# Fitting a minibinder to a molybdenum cofactor carrier

A methionine sits on a helix of the molybdenum cofactor carrier from a Rhodospirillaceae bacterium, with an acidic loop and a beta strand nearby. This surface was the docking site for a 74-residue minibinder. All structures and outcomes here came from a structural model, so they are plausible predictions that have not been checked by experiment.

Target sequence: MSSEPDSYVIDKIVSGGQTGVDRAALDAALRLGIECGGWCPLGRWAEDGEIAEHYPLQETESPDPAERTSLNVSESDGTLVLADEGLDDGSMLTVELAQKLGKSCLIFDFQGKGHVSDVRDWIVRDEVKILNVAGGRESTSPGIYELSIGFLTELFGSLKS

Starting binder: MVVIEAFINLEPSEPPRKIGGYYVEIYESKEGKYMIGVYRDKDDRRIAALGFAESKEEIEEAIEEALEKLKEEQ

The two are predicted to dock like this:
Amino acid sequence: MSSEPDSYVIDKIVSGGQTGVDRAALDAALRLGIECGGWCPLGRWAEDGEIAEHYPLQETESPDPAERTSLNVSESDGTLVLADEGLDDGSMLTVELAQKLGKSCLIFDFQGKGHVSDVRDWIVRDEVKILNVAGGRESTSPGIYELSIGFLTELFGSLKS
Amino acid sequence: MVVIEAFINLEPSEPPRKIGGYYVEIYESKEGKYMIGVYRDKDDRRIAALGFAESKEEIEEAIEEALEKLKEEQ
Repeated sequence: MSSEPDSYVIDKIVSGGQTGVDRAALDAALRLGIECGGWCPLGRWAEDGEIAEHYPLQETESPDPAERTSLNVSESDGTLVLADEGLDDGSMLTVELAQKLGKSCLIFDFQGKGHVSDVRDWIVRDEVKILNVAGGRESTSPGIYELSIGFLTELFGSLKS
Repeated sequence: MVVIEAFINLEPSEPPRKIGGYYVEIYESKEGKYMIGVYRDKDDRRIAALGFAESKEEIEEAIEEALEKLKEEQ
């Protein structure tokens, strides 16, 4: 029986703190003991109100979500974008910024034919140590938090070394 | 030729188009914007070029711009 402490291929999970995918990524990381962080807009704003202080996010200088998105992409090794029946505008902005910044990016739609192992393989192949997680918010993709927390818990669990 | 993005599964809003030896998929956002994915093969989910349009009327220009980026990379 192993007594070794858990370790993960990923060093850190970052997100923007929004409802839906962003929040699920922070909650999954906290549940599994993976370091998390990232940038959020000035004022810690999300569509469900002020982001709770226990989420270890830093505020950008602007209330414009684009600034926090750009920083989260640029300071990560790769960006995972989660969607449910299509992207919202914020998720498209994330993909656009990843392309412009030359950062690896994978889009995974829960209604598509992909599997969690496809995302795991991408993380290993591209040597992603700081993973930025972005995607739908609850207002545009109702229920995406629950889909994402389940998916990310399985994904992160598969990255134990 | 370096492909720095991975694209696993996202359904296009209309059937793919074949243009100049490339496969072009159009993705409509939930809020009415568009992303254009240009692929070298119909089964390759790695995007060769991206385009973005603010409206349906701008899609053709976005496609042309994405394809031009590929020609510049030759």

Each round made four replacements in the best design so far and was compared with it. Below, residues numbered up to 74 belong to the binder, and higher numbers, including that methionine, Met92, belong to the target.

## The acidic loop and its surroundings

Round 1 tried I8Y/K30D/R46Q/F52Y. The binder's Lys30 had hydrogen-bonded to the target's Ser141 and the backbones of Asp84, Leu87 and Thr140. The variant ranked far lower. Asp30 made none of those bonds, and a short, negative side chain probably suited this acidic pocket poorly.

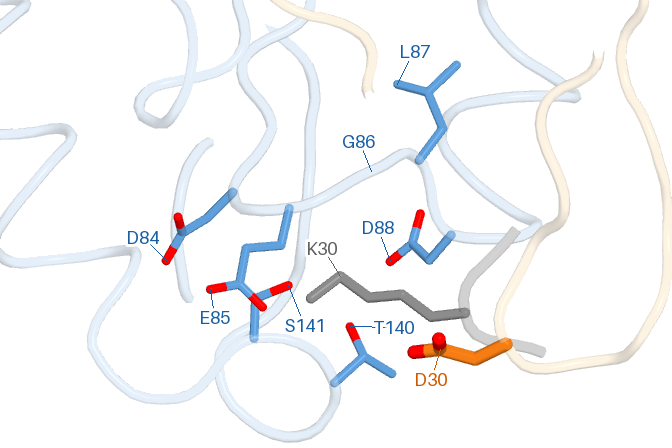
K30D beside target Asp84, Thr140 and Ser141, with the old side chain gray, the new one orange and target residues blue. These views use one predicted model apiece and draw its polar contacts as dashes; only those that persist from model to model count as bonds in the text.

Round 2 made E5Q/A6L/Y34F/F52L, where Ala6 had grazed Cys105 and Ile107, and Phe52 had rested against Val95 and Glu96. It scored below the start. Leu6 added nonpolar packing, but Leu52 lost Val95 and Lys30 lost its bonds to Thr140 and Ser141, which may have outweighed the gain.

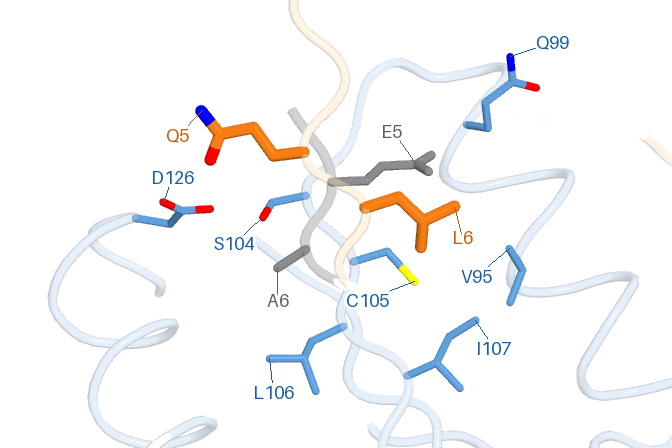
E5Q and A6L near target Val95, Cys105 and Ile107.

In round 3, E5K/F7V/S29R/L50A replaced two residues lightly touching the target strand, a serine bonded to Asp89 and a leucine against Gln99. The set was computed to be strongly unfavorable. Lys5 and Val7 paired with the strand and Arg29 formed a salt bridge with Asp89, but the binder shifted, perhaps at the expense of anchors such as Leu10 against Leu87.

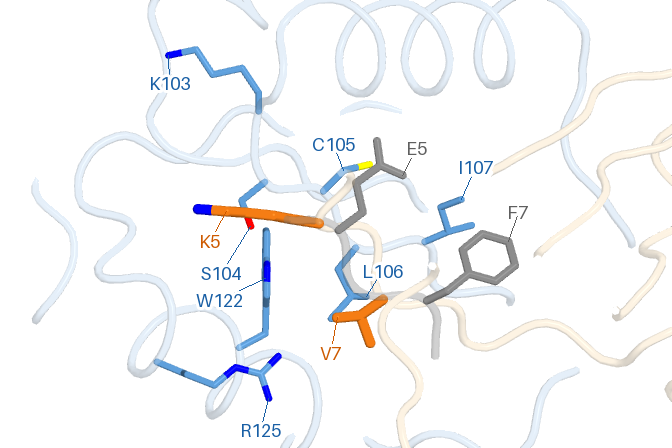
F7V and E5K along target Ser104, Cys105, Leu106 and Ile107.

Round 4 brought I8K/Y34L/A49L/L50V. Of the old residues, only Leu50 had made firm contact, with Gln99. This design ranked worse. Lys8 found no lasting partner, while Val50 reached both Val95 and Gln99, so the contacts left the drop unexplained.

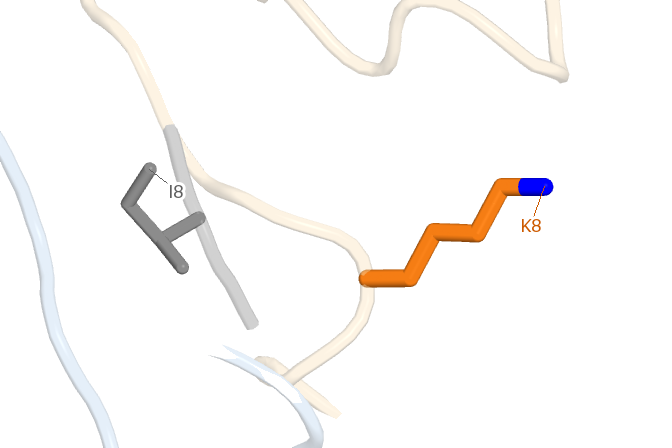
I8K, with the old binder laid onto the new pose and no target residue close enough to draw.

Round 5 tested F7Y/Y27F/Y34A/R46L. The aromatic residues had brushed Ile107 or Met92, and Arg46 had sat near the similarly charged Arg125. The result was inferior by the score. That positive pairing disappeared, but the binder's Glu54 approached Glu96, possibly trading one repulsion for another.

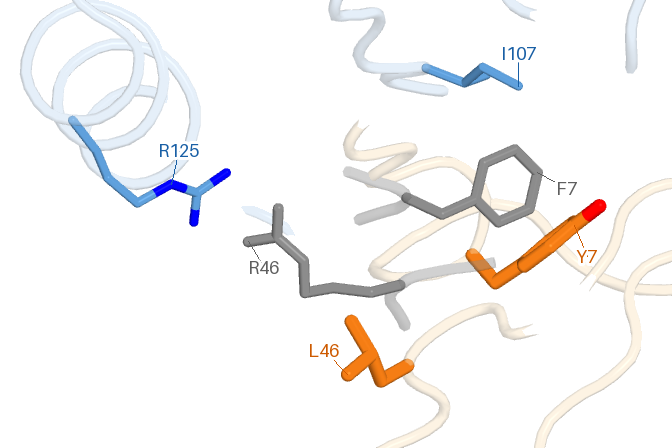
F7Y and R46L with target Ile107 and Arg125.

## The edge of the target strand

Round 6, still working from the starting binder, introduced I4R/A6E/N9G/E25N. Ile4 and Ala6 had only skimmed the region around Cys105, Asn9 had bonded to Asp109, and Glu25 had no steady partner. The design ranked higher and became the best so far.

The backbones of Arg4, Glu6 and Ile8 now hydrogen-bonded along Cys105, Ile107 and Asp109, as neighboring strands do in a sheet. Salt bridges joined Glu6 to Arg125 and Arg45 to Asp118. Strand pairing backed by complementary charges probably helped, though no single replacement could be credited.

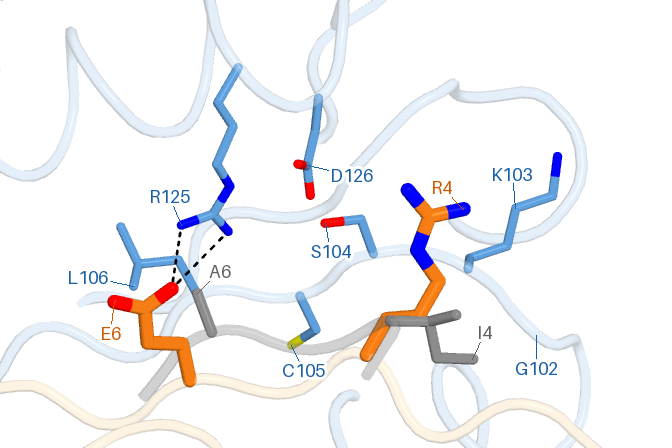
I4R and A6E beside target Cys105, Arg125 and Asp126.

Round 7 applied E5I/F7I/Y39F/E73N. Glu5 had bonded to the backbone of Gln99 and Phe7 had leaned on Ile107, while the other two lacked steady contacts. It scored above the round 6 design, and all four replacements were carried forward. Ile5 lay against Gln99 and Cys105, and Ile7 and Met35 both met Ile107. Isoleucine favors strands and may have steadied the pairing while covering nonpolar surface.

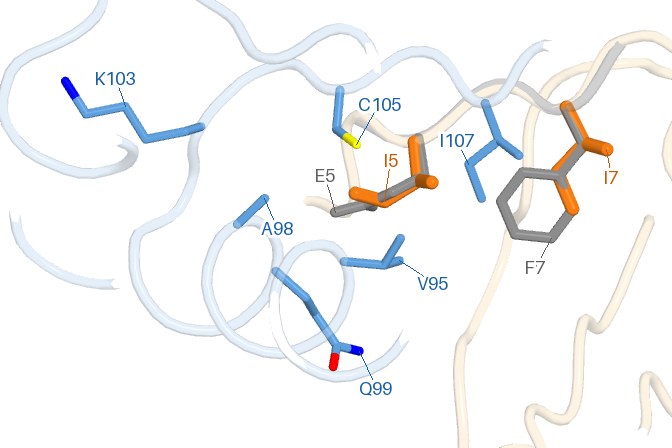
E5I and F7I near target Gln99, Cys105 and Ile107.

## The helix face and its borders

Round 8 tried I8L/S29Y/K33H/F52Y. Ile8 had nestled against Leu106, Phe108 and Asp118, while Ser29 and Lys33 had contacted Asp89. The variant ranked lower. Leu8 kept the same partners, but Tyr29 and His33 let go of Asp89, and Lys30 lost its bonds to Asp84 and Leu87. The cost likely arose at the loop.

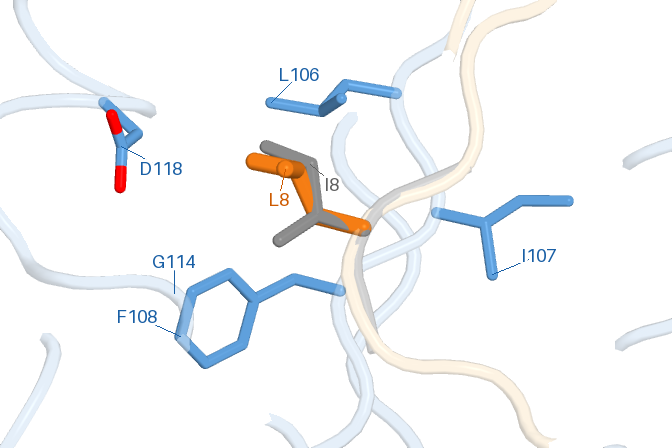
I8L among target Leu106, Phe108 and Asp118.

In round 9, V3I/E6K/L10N/M35N changed Arg125's salt-bridge partner and two nonpolar residues touching Leu87, one of which, Met35, had also covered Met92, Val95 and Ile107. It scored far below the best design so far. The model could not place the binder reliably. Charge reversal and the loss of nonpolar packing were both plausible causes.

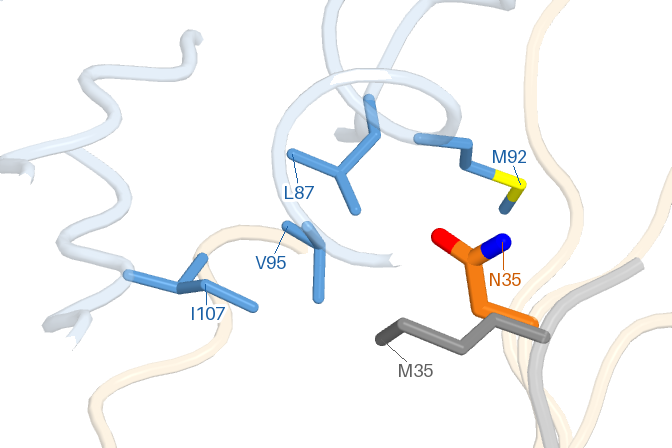
M35N laid onto the earlier design's pose, with target Leu87, Met92, Val95 and Ile107.

Round 10 made R4I/E6A/G9N/S29T. Arg4 and Glu6 had formed salt bridges with Asp126 and Arg125, and Ser29 had bonded to Asp89. The combination was computed to be unfavorable. Thr29 retained its bond and Asn9 added contacts, which suggested that the missing bridges or the lost backbone pairing at position 4 mattered more.

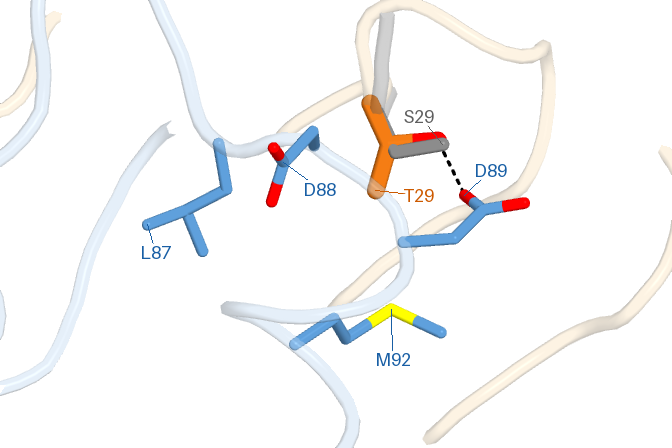
S29T beside target Leu87, Asp88, Asp89 and Met92.

Round 11, R4K/E6A/L10A/L50F, altered the same bridging residues along with Leu10, which had touched Gly86, Leu87 and Asp109. It ranked worse. The backbone pairing survived, but both bridges and most of the packing at position 10 vanished, suggesting that side chains contributed beyond the pairing itself.

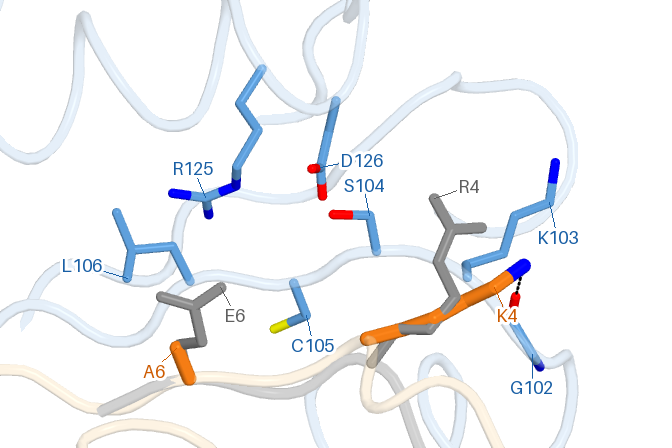
R4K and E6A near target Cys105, Arg125 and Asp126.

## The charged rim

Round 12 tested E28Q/E31K/R45Q/F52P. Glu31 had paired with Arg137, Arg45 with Asp118, and Phe52 had lain on the helix. The design ranked far worse, and no dependable binding geometry emerged. Removing those charge pairs could have contributed, as could putting proline, which lacks a backbone NH, into a strand.

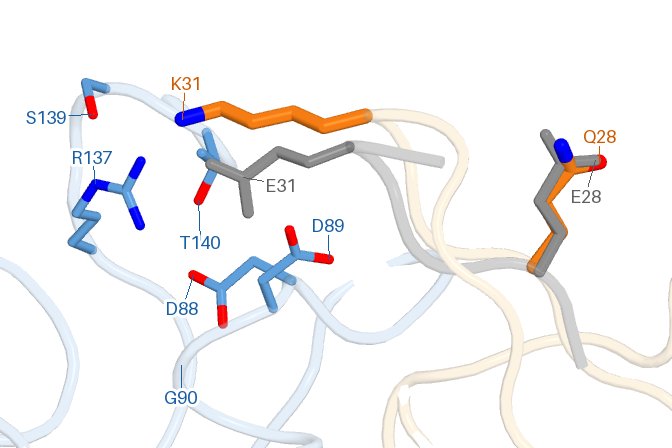
E31K and E28Q laid onto the earlier design's pose, near target Asp88, Asp89 and Arg137.

Round 13 revisited three of those positions with E31H/R45K/R46W/F52H, also replacing the arginine near Arg125. It was markedly inferior by the score. Trp46 settled against Arg125, but the bridges to Arg137 and Asp118 were gone, His52 missed Val95, and Lys30 lost its bond to Thr140. These losses may have added up.

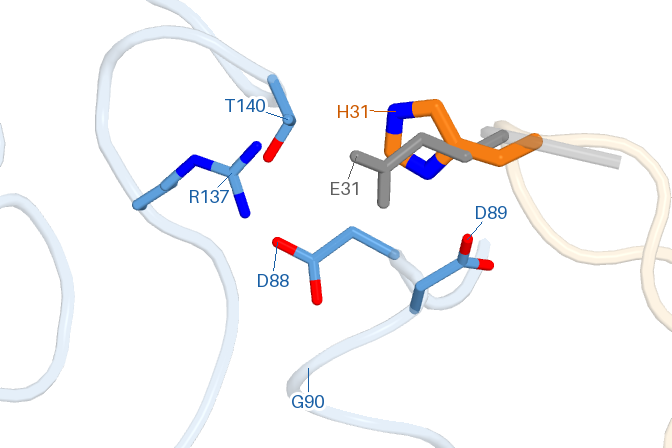
E31H with target Asp88, Asp89, Arg137 and Thr140.

In round 14, E6F/E31D/R45Y/F52L replaced the salt-bridge partners of Arg125, Arg137 and Asp118. The variant scored about level with the best design so far and was not adopted. All those bridges disappeared, but Phe6 spread across Leu106, Trp122 and Arg125, and this aromatic packing may have compensated.

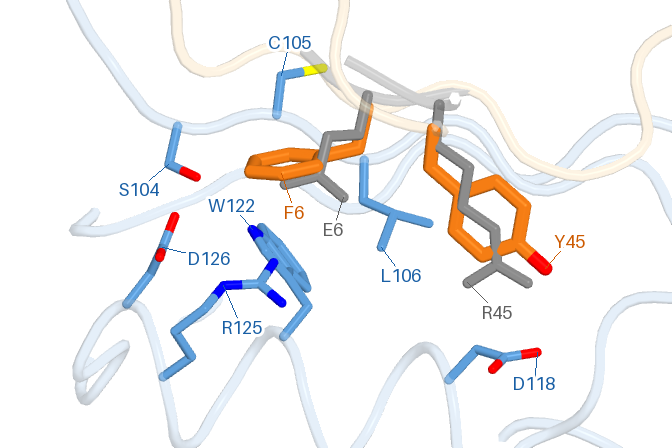
E6F and R45Y near target Leu106, Asp118, Trp122 and Arg125.

Round 15 brought R4H/E28Q/E31Q/L50V, changing the residues that had bridged to Asp126 and Arg137. It ranked about the same, so the round 7 design stayed. His4 still paired with Cys105, and Gln31 still bonded to the backbone of Asp89. Those hydrogen bonds may have mattered more than the charges.

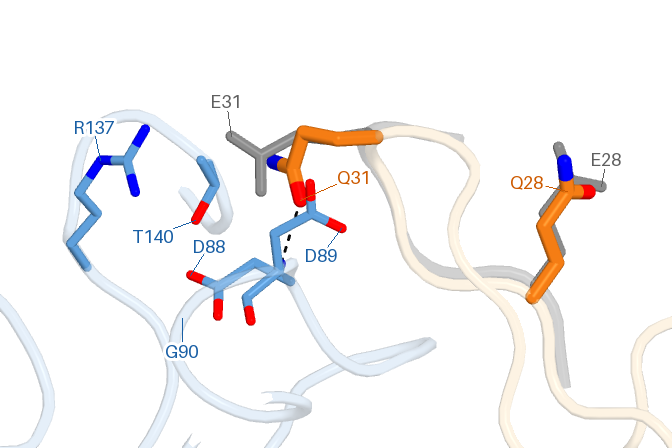
E31Q and E28Q beside target Asp89, Arg137 and Thr140.

## From the strand to the loop pocket

Round 16 applied R4I/I5E/E6A/G9N to the stretch that had paired with Cys105 and Ile107. It was computed to be highly unfavorable. Glu5 took over Cys105 and Arg125, while positions 4 and 6 lost their backbone bonds. The strand appeared to have slipped into a less suitable register.

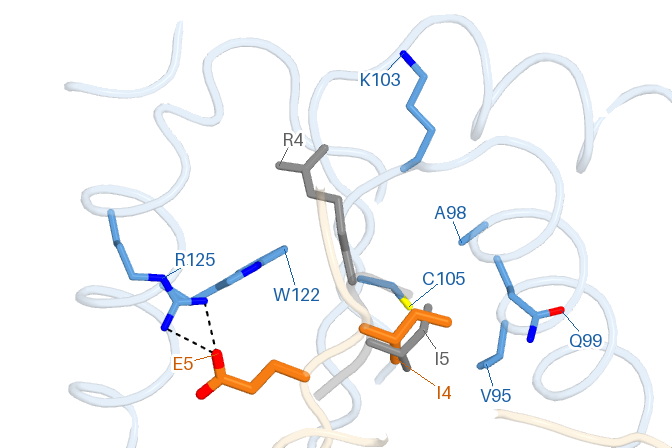
I5E and R4I with target Gln99, Cys105 and Arg125.

Round 17 tried R4V/E6F/I8Y/K30L, changing three strand-pairing residues and the lysine in the loop pocket. It scored below the best design so far. The pairing held and Leu30 kept the backbone bond to Leu87, but the bonds to Asp84, Thr140 and Ser141 disappeared. The pocket probably favored lysine's charged tip.

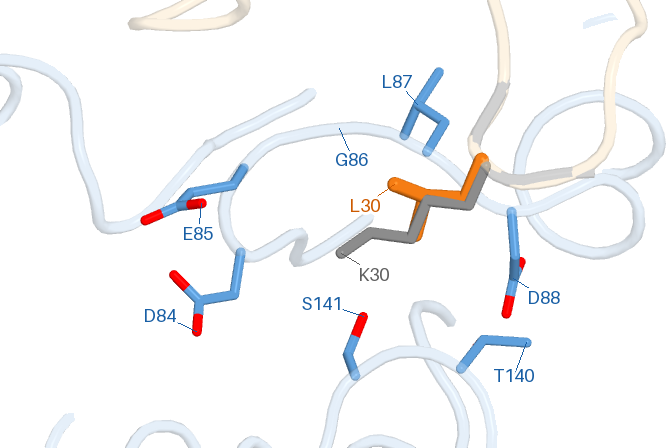
K30L among target Asp84, Leu87, Thr140 and Ser141.

Round 18 made I8V/G9A/E31Y/L50F, where Ile8 had paired with the strand and Glu31 had engaged Asp89 and Arg137. The design ranked much lower. Val8 preserved its contacts, but Tyr31 made neither the Asp89 bond nor the salt bridge, and Lys30 lost its bond to Thr140. A bulky ring may have disturbed the loop.

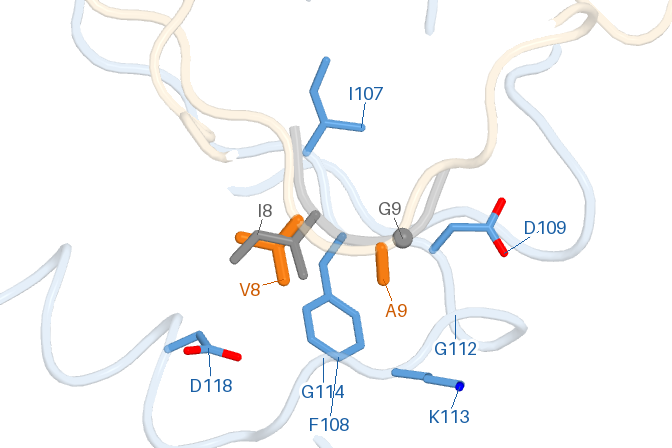
I8V and G9A near target Phe108, Asp109 and Gly112.

## The whole interface

The overall best was the round 7 design, which carried I4R/E5I/A6E/F7I/N9G/E25N/Y39F/E73N. It ranked far higher than the start, and its interface was modelled with confidence.

Final binder: MVVRIEIIGLEPSEPPRKIGGYYVNIYESKEGKYMIGVFRDKDDRRIAALGFAESKEEIEEAIEEALEKLKENQ

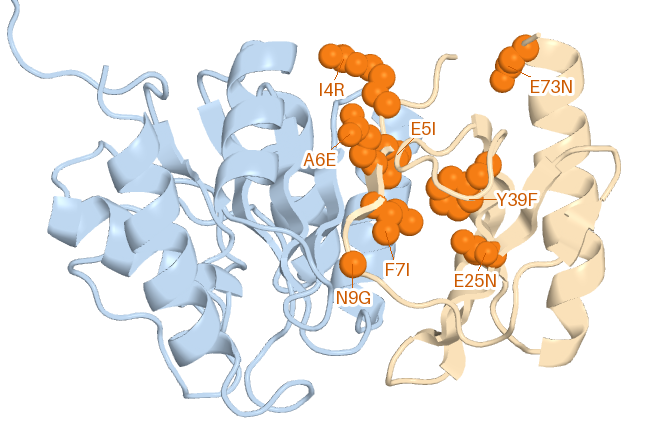
The final complex, with the target pale blue, the binder pale orange and side chains that differ from the start as orange spheres.

Because replacements always came in groups, the preferences at each position are inferences. The predictions favored a binder strand whose positions 4, 6 and 8 paired with the target's Cys105, Ile107 and Asp109. The best version combined Arg4 and Glu6, facing opposite charges, with isoleucines at 5, 7 and 8. His4 and Phe6 each appeared in a variant that held level. Nonpolar Leu10, Met35, Leu50 and Phe52 covered Leu87 and the Met92 helix, while Arg45 added an apparently dispensable salt bridge.

At the acidic loop, the predictions favored a small serine at 29, lysine at 30, and a residue at 31 able to bond to the backbone of Asp89: glutamate, with aspartate or glutamine seemingly tolerated. They disfavored designs with bulky residues at 29, rings or lysine at 31, alanine or lysine at 6, polar residues in the nonpolar patch, proline at 52, or a strand pushed out of register.